The starting design is an antibody Fv directed at a HEPN domain-containing protein from a Verrucomicrobiota bacterium.

Target: MDDTKRQWVRSWLVKAESDLRSARALAGLAEPAKDTAVYHCQQAAEKALKGYLAFRDQPLARTHDLERLLELATELESAFAPLEVQADTLNPYATAFRYPDTLGVHFPSDLEVATAIEHAQTICDFVLDRLPAEARP

Starting design: VH: QVQLQQPGAELVKPGASVKLSCKASGYTFTNNDMNWVKQRPGQGLEWIGNINTNSGYTNYNEKFKRKATLTVDTSSSTAYMQLSSLTSDDSAVYYCVRLVFLDEPEAYWGQGTLVTVSA VL: DIVMTQAAPSVSVTPGESVSISCRSSKSVVSRRGNKRLYWFLQRPGQSPQLLIYRGSNRASGVPDRFSGSGSGTAFTLRISRVEAEDVGVYYCLQSRLAPYTFGAGTKLELK

Structure prediction before any mutation:
């Protein structure tokens, strides 16, 4: 893997880790920013999957849809398929709390925030395990 | 075009091991998992497992976890399945299969290797 | 594991007539996006299987339009109209929603 590709792949995972760090910090506030925390969980998973696709020399998909990103990864490596559970949890958080008037969406509970963090971490770890050490943050 | 080349037959003794090959050509070997399927004479198809041809990550059907070991050699575009502790129940045709599910789905089957376990 | 059941081990049909082959799964084989991870294969005598239908209802390249697939969730059907001698063989369904991927036991099509 050349230096340009390595840095590009690594930058996706650096950004994903930054999103996870932000989610944990927001969840840990005295008055937690739960909606913002789960948004960052979705962003972490999105960036991790995009980093994997970049590693596999796939075109950049301009989507926030974790199901689509996971489909692309699963075609390359079927072991990604079980992450559908985690992606389904996180996928709504891309837009659900972006605007104050989003109807029919419940404000995240403490359990939902904890689950989102766990699921985002699972996706990020899965991707990291499939990258060479030089492409990891 | 896409071809999966398998040896036609292997004759082996009970208790031995055999390593079956599947040489791929006509596509980028690392772009899809390689799947392996068993078919005993006059019987149906059983999925044994698959291997990611880029990372070597494997998924096994529980029935075959102690029987089959999947490997790849990317430099030769070849997938391998080793069958261990052979018994008469292992006598079957074994296929390698490239399954493409997204965009333009296709299935590319090898011609199969007939494994005969005989004293 | 998802169990795939083809209830009929064989069907007999008069040439030129139609037949349906059923396949049922123990769990849904449809993804959250509605993608049906259900496939039909034909294995003619002495040959490797060939793909007929993908995603429940789509014909693979080169498959005649007298083959059609339908169904959703846990119940799927392969319909063959105007059956010809070349259609003789064993028909298998396969689910690829969850590993281990699982085949039905097969349904043998015979001519009367």
């Amino acid at each position: 893997m050349d230096d340009t590709k390595r840095q590009w792949v690594r930058s996706w995972l650096v950004k994903a880790e930054s999103d996870l760090r932000s989610a944990r910090a927001l969840a840990g506030l005295a008055e937690p920013a739960k909606d913002t925390a789960v948004y960052h969980c979705q962003q972490a998973a999105e960036k991790a999957l995009k980093g994997y696709l970049a590693f596999r020399d796939q075109p950049l998909a301009r989507t926030h849809d974790l199901e689509r990103l996971l489909e692309l990864a699963t075609e390359l490596e079927s072991a990604f398929a079980p992450l559908e559970v985690q992606a389904d949890t996180l996928n709504p958080y891309a837009t659900a709390f972006r605007y104050p008037d989003t109807l029919g969406v419940h404000f995240p509970s403490d359990l939902e925030v904890a689950t989102a963090i766990e699921h985002a971490q699972t996706i990020c770890d899965f991707v990291l395990d499939r990258l060479p050490a030089e492409a990891r943050p | 075009q896409v071809q999966l080349q398998q040896p036609g037959a292997e004759l082996v003794k009970p208790g031995a091991s055999v390593k079956l090959s599947c040489k791929a050509s006509g596509y980028t070997f690392t772009n899809n998992d390689m799947n392996w399927v068993k078919q005993r004479p006059g019987q149906g198809l059983e999925w044994i497992g698959n291997i990611n041809t880029n990372s070597g990550y494997t998924n096994y059907n529980e029935k075959f976890k102690r029987k089959a070991t999947l490997t790849v050699d990317t430099s030769s575009s070849t997938a391998y399945m080793q069958l261990s502790s052979l018994t008469s129940d292992d006598s079957a045709v074994y296929y390698c299969v490239r399954l493409v599910f997204l965009d333009e789905p296709e299935a590319y089957w090898g011609q199969g290797t007939l494994v005969t376990v005989s004293a | 594991d998802i169990v795939m059941t083809q209830a009929a081990p064989s069907v007999s049909v008069t040439p030129g007539e139609s037949v349906s082959i059923s396949c049922r799964s123990s769990k849904s084989v449809v993804s959250r996006r509605g993608n049906k991870r259900l496939y039909w294969f034909l294995q003619r005598p002495g040959q490797s299987p060939q793909l007929l239908i993908y995603r429940g209802s789509n014909r693979a390249s080169g498959v005649p339009d007298r083959f059609s697939g339908s169904g959703s969730g846990t119940a799927f059907t392969l319909r063959i109209s105007r059956v010809e001698a070349e259609d003789v063989g064993v028909y298998y369904c396969l689910q690829s929603r969850l590993a281990p991927y699982t085949f039905g036991a097969g349904t043998k099509l015979e001519l009367k």

The Fv sits against a largely helical, acidic surface. Its heavy chain hydrogen-bonds along the target stretch from Glu75 to Ser78, with heavy Leu102 resting on target Glu71, Leu72 and Glu75. Light Arg32, Arg33 and Arg97 form salt bridges with target Asp88, Asp65 and Glu84, respectively.

Numbering is sequential along each chain, and antibody residues are marked heavy or light. Every structure and outcome here comes from computation, with nothing measured in an assay. Each round is compared with the reference, the best design so far.

## Round 1: heavy 52 and 54

The predicted effect of heavy Asn52Leu/Asn54Tyr is a large reduction in binding. In the reference, heavy Asn52 hydrogen-bonds to the backbone of target Leu76 and lies against Glu77, while heavy Asn54 touches target Arg56. The variant has no reliable pose. Leucine's side chain cannot make that hydrogen bond, a plausible cause, but the swaps are not separated.

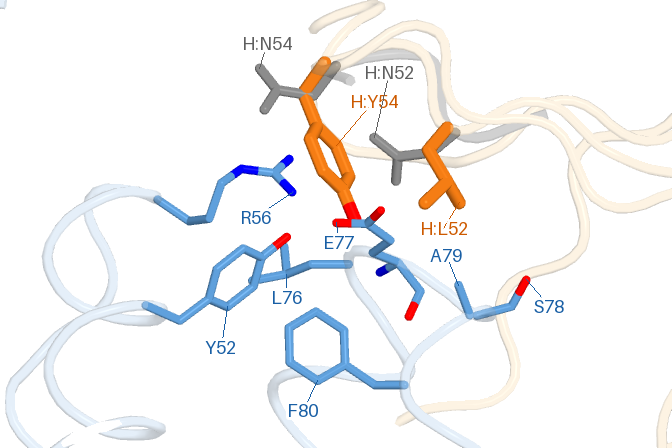
Heavy Asn52Leu/Asn54Tyr laid onto the earlier pose near target Arg56, Leu76 and Glu77, with old side chains gray, new ones orange and target residues blue. Each close-up shows one of several predicted models, with close polar atoms joined by dashes; the description keeps to bonds found in a majority of the models.

## Round 2: heavy 33 and 102

For heavy Asp33Asn/Leu102Lys, the computed change in binding is a decrease. The pose shifts: heavy 33 trades its hydrogen bonds with target Ser78 for contact with Pro82, and heavy 102 leaves target Glu71, Leu72 and Glu75 for Thr74. An acidic target evidently does not guarantee a benefit from making the binder more positive.

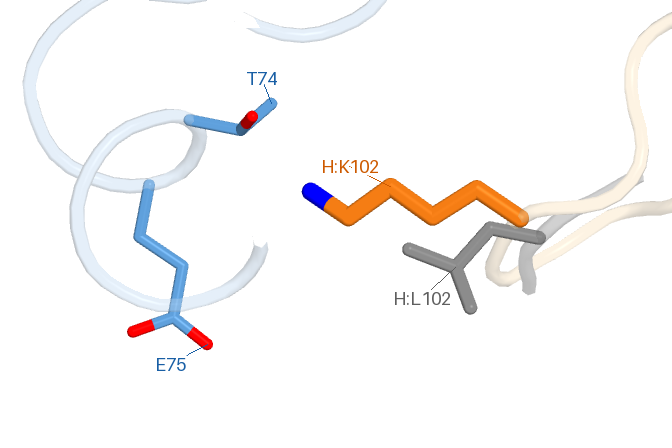
Heavy Leu102Lys near target Thr74 and Glu75, with the old binder laid onto the new pose.

## Round 3: heavy 57 and light 99

With heavy Tyr57Asn/light Ala99Leu, predicted affinity improves. Heavy Tyr57 rested on target Ala79, whereas the smaller asparagine hydrogen-bonds to target Glu77. Light Ala99 had no steady contact, but the longer leucine reaches target Ser78. Light Arg37 also gains a salt bridge with target Glu71. Either swap could be responsible, and both enter the reference.

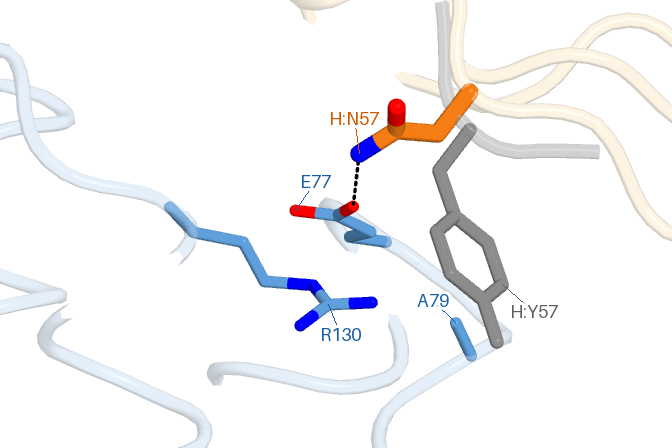
Heavy Tyr57Asn beside target Glu77, Ala79 and Arg130.

## Round 4: heavy 32 and 50

Taken together, heavy Asn32Arg/Asn50Arg appear to disfavor modelled binding strongly. Heavy Asn32 hydrogen-bonds to target Glu75, including its backbone, and heavy Asn50 to target Ser78. With arginines there, no dependable pose emerges. These close polar contacts may leave too little room for long side chains.

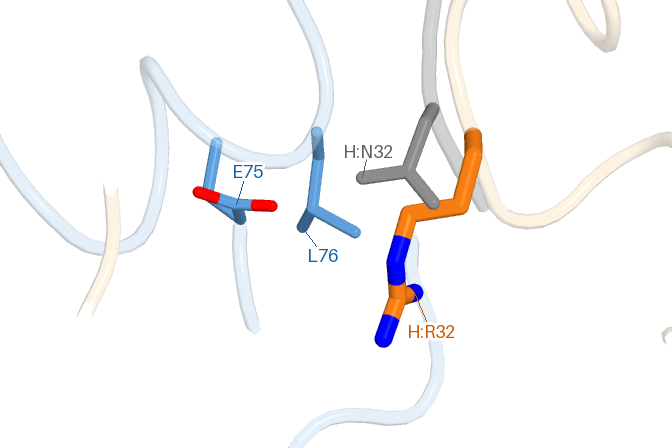
Heavy Asn32Arg laid onto the earlier pose near target Glu75 and Leu76.

## Round 5: heavy 52 and 102

Introduced into the reference, heavy Asn52Lys/Leu102Asn severely impairs predicted binding. The swaps remove the amide that bonds to target Leu76 and the nonpolar side chain lying across target Glu71, Leu72 and Glu75. The variant cannot be placed with confidence, and either loss might explain it.

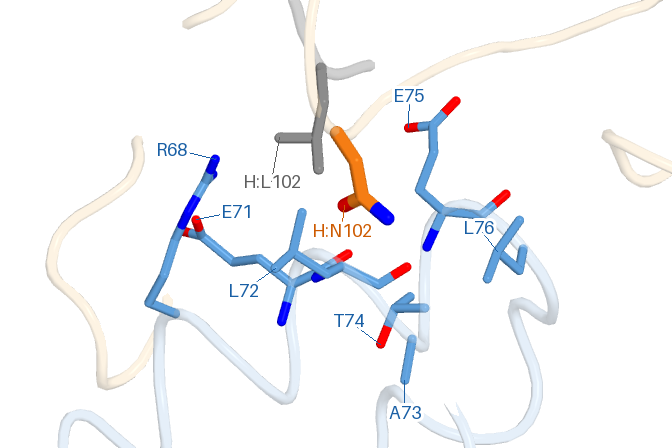
Heavy Leu102Asn laid onto the earlier pose near target Glu71, Leu72 and Glu75.

## Round 6: light 37 and 97

The expected effect of light Arg37His/Arg97His on binding is roughly neutral. Both salt bridges disappear: light His37 has no steady partner in place of target Glu71, and light His97 only grazes target Glu84. These charge pairs seem dispensable, perhaps because water competes for them. The reference stays unchanged.

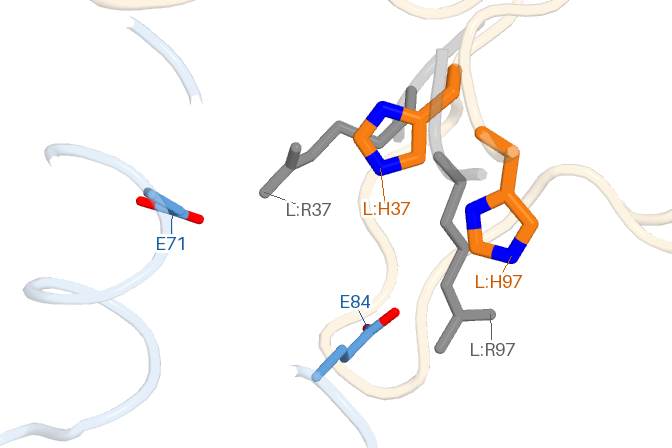
Light Arg37His/Arg97His with target Glu71 and Glu84.

## Round 7: heavy 99

For heavy Leu99Gln, the predicted change in binding is a steep decrease. The leucine only brushes target Glu75, yet glutamine leaves no trustworthy pose. Direct contacts do not explain this; the leucine may support the shape of the third heavy loop.

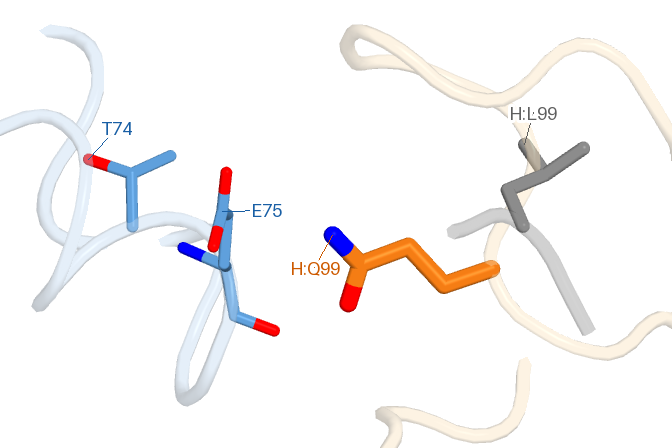
Heavy Leu99Gln near target Thr74 and Glu75.

## Round 8: heavy 59 and light 101

With heavy Asn59Arg/light Tyr101Val, computed affinity falls far below the reference. Heavy Asn59 lightly touches target Ser78 and Ala79, and light Tyr101 just reaches target Ser78. No convincing pose remains. Such faint contacts explain little, though arginine could crowd the site or valine could leave a gap.

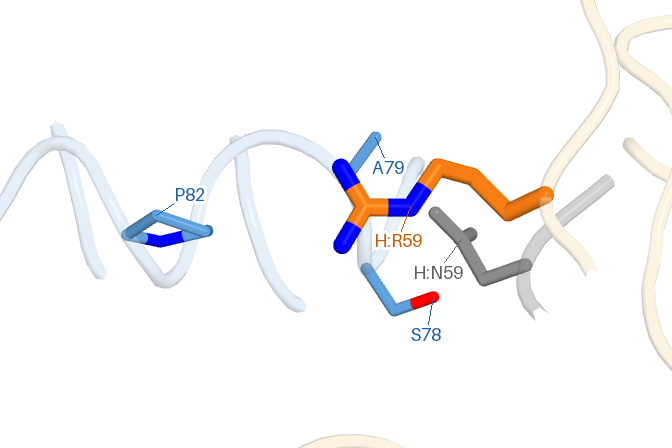
Heavy Asn59Arg near target Ser78, Ala79 and Pro82.

## Round 9: heavy 52

On its own, heavy Asn52Tyr appears to disfavor predicted binding strongly, again leaving no reliable pose. This time position 52 is isolated. Together with the leucine and lysine variants, it suggests that the spot beside target Glu77 needs a compact amide able to bond to the Leu76 backbone.

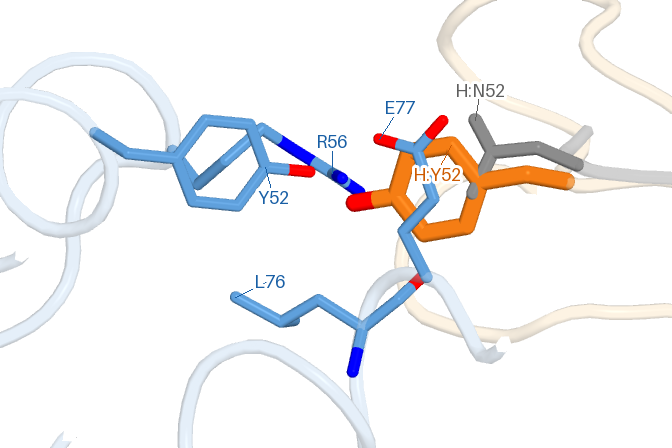
Heavy Asn52Tyr laid onto the earlier pose near target Arg56, Leu76 and Glu77.

## Round 10: light 31 and 32

Placed in the reference, light Ser31Thr/Arg32Ser boosts predicted binding. Light 31 skims target Glu84 both before and after. Light 32 gives up its salt bridge with target Asp88, and the serine hydrogen-bonds to Glu67 and Asp88 and, through backbone, to Glu84. The salt bridge to target Glu71 passes from light Arg37 to light Arg33.

A small hydroxyl side chain may let the loop settle among the carboxylates, although threonine's share is unknown. Both swaps are carried forward.

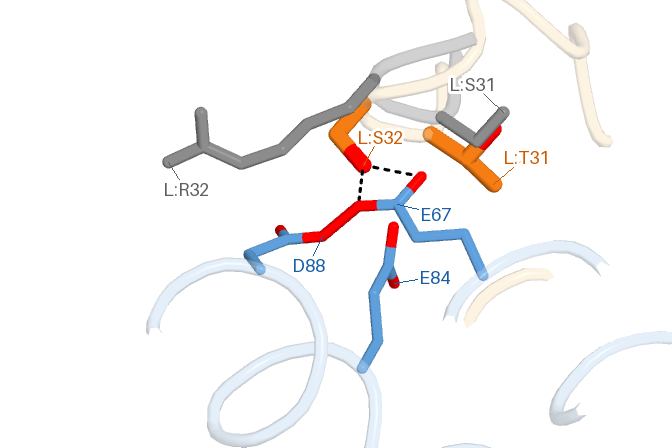
Light Ser31Thr/Arg32Ser with target Glu67, Glu84 and Asp88.

## Round 11: heavy 101

The modelled effect of heavy Phe101Leu is a reduction in binding. Its backbone hydrogen bond to target Glu75 survives. Elsewhere, heavy Asp103 gains a salt bridge with target Arg68, while light Ser32 loses its backbone bond to target Glu84. The local contacts offer no explanation, but the ring may help position the loops.

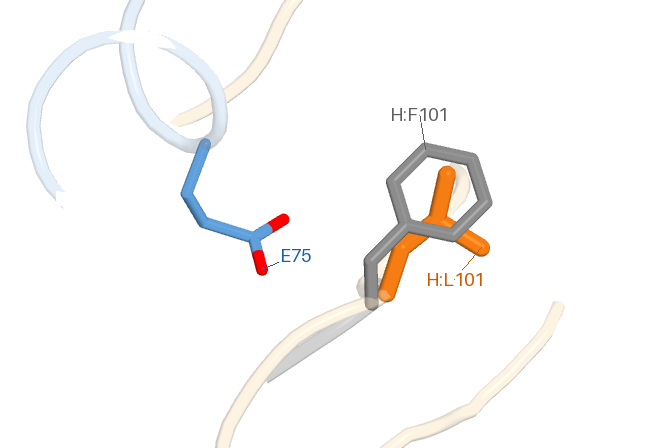
Heavy Phe101Leu beside target Glu75.

## Round 12: heavy 54

For heavy Asn54Glu, the predicted change in binding is essentially none. Glutamate lies against target Arg56 as asparagine did, forming no salt bridge despite the opposite charge. Light Arg33 loses its bridge to target Glu71. The reference keeps asparagine.

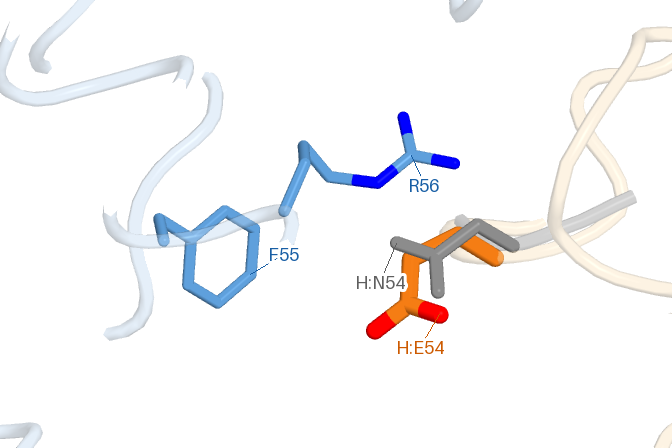
Heavy Asn54Glu beside target Phe55 and Arg56.

## Round 13: heavy 57 and light 99

With heavy Asn57Glu/light Leu99Arg, expected affinity is greatly diminished. The reference's hydrogen bond to target Glu77 and packing on Ser78 give way to an uncertain pose. Glutamate could repel target Glu77, and arginine may fit poorly against Ser78; the pair cannot tell us which matters.

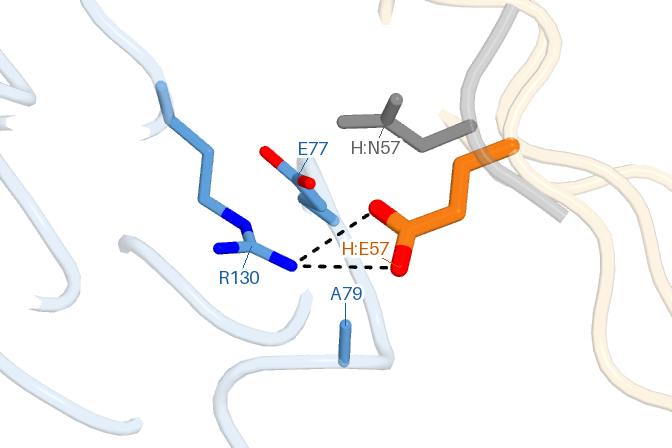
Heavy Asn57Glu near target Glu77, Ala79 and Arg130.

## Round 14: light 33

By itself, light Arg33Gln appears about neutral for predicted binding. Glutamine still lies against target Glu67 and Arg68 but lacks the salt bridges to Asp65 and Glu71. As in round 6, light-chain charge seems to add little. The reference retains arginine.

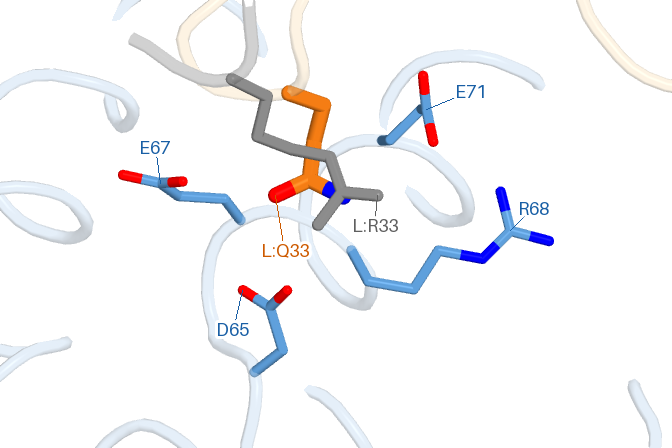
Light Arg33Gln among target Asp65, Glu67, Arg68 and Glu71.

## Round 15: heavy 54

Swapped into the reference, heavy Asn54Phe strengthens predicted binding. Asparagine touched only target Arg56, while phenylalanine packs against both Phe55 and Arg56. An aromatic ring suits another ring and an arginine's flat surface, so broader packing probably supplies what glutamate did not. This also hints that round 1 suffered from its swap at heavy 52. Heavy Phe54 joins the reference.

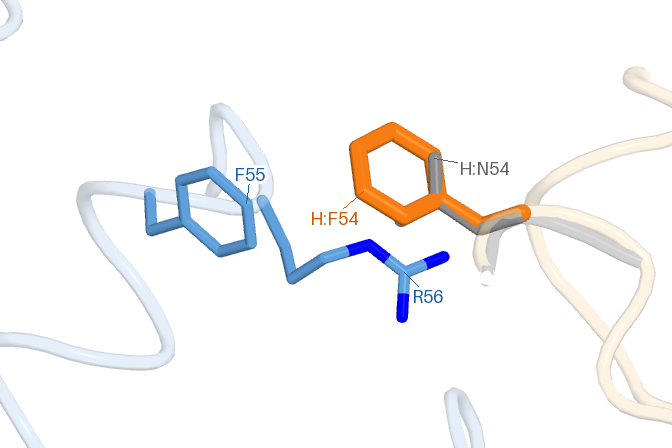
Heavy Asn54Phe beside target Phe55 and Arg56.

## Round 16: heavy 50 and 102

The computed effect of heavy Asn50His/Leu102Trp is a large reduction in binding. Histidine keeps the hydrogen bond to target Ser78, and tryptophan keeps the contacts with target Glu71 and Glu75 but loses Leu72. Heavy Asn32 and Asp33 lose their bonds to the target backbone at Glu75 and Ser78, and heavy Asn57 loses its bond to Glu77. Extra bulk at either position may disturb the surrounding network.

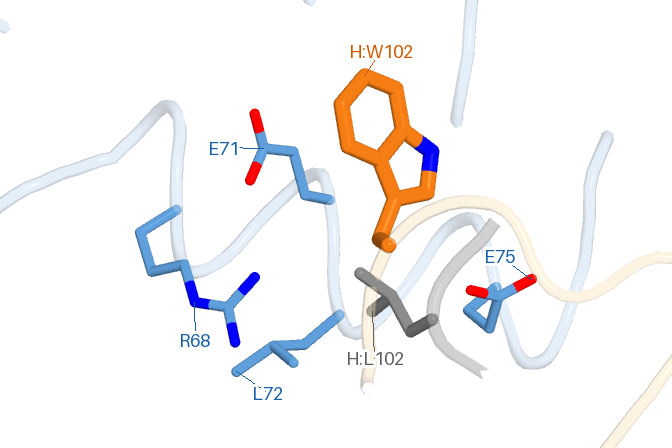
Heavy Leu102Trp near target Arg68, Glu71, Leu72 and Glu75.

## What this target wants

The best design combines heavy Asn54Phe/Tyr57Asn with light Ser31Thr/Arg32Ser/Ala99Leu. It is predicted to bind far better than the start, with a confidently modelled interface.

Final design: VH: QVQLQQPGAELVKPGASVKLSCKASGYTFTNNDMNWVKQRPGQGLEWIGNINTFSGNTNYNEKFKRKATLTVDTSSSTAYMQLSSLTSDDSAVYYCVRLVFLDEPEAYWGQGTLVTVSA VL: DIVMTQAAPSVSVTPGESVSISCRSSKSVVTSRGNKRLYWFLQRPGQSPQLLIYRGSNRASGVPDRFSGSGSGTAFTLRISRVEAEDVGVYYCLQSRLLPYTFGAGTKLELK

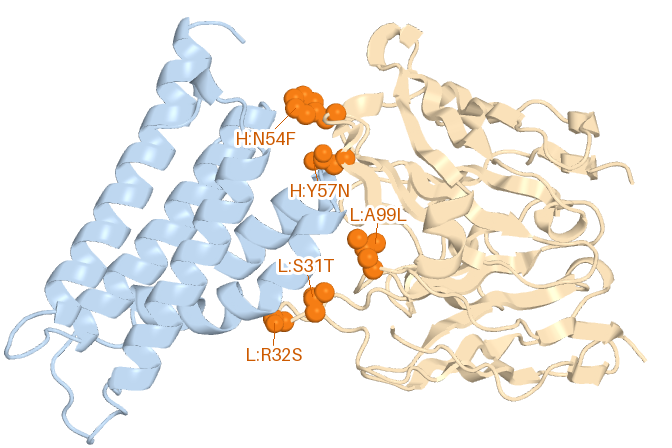
The final complex, with the target pale blue, the binder pale orange and side chains that differ from the start as orange spheres.

The predictions favor compact polar side chains along target Glu75 to Ser78: asparagine at heavy 32, 50, 52 and 57, and aspartate at heavy 33. Only heavy 52 among these is tested alone. Around that network they favor nonpolar packing, with heavy Phe54 on target Phe55 and Arg56, heavy Leu102 across Glu71, Leu72 and Glu75, and light Leu99 on Ser78, though the evidence for both leucines comes from paired swaps. Heavy Leu99 and Phe101 are worth keeping despite little side-chain contact with the target.

Near target Glu67, Glu84 and Asp88, the favored combination is light Thr31 with a small, hydrogen-bonding Ser32, while the salt bridges from light 33, 37 and 97 look optional. The predictions argue against crowding the central hydrogen-bond network with bulky side chains, and against adding positive charge simply because the target is acidic.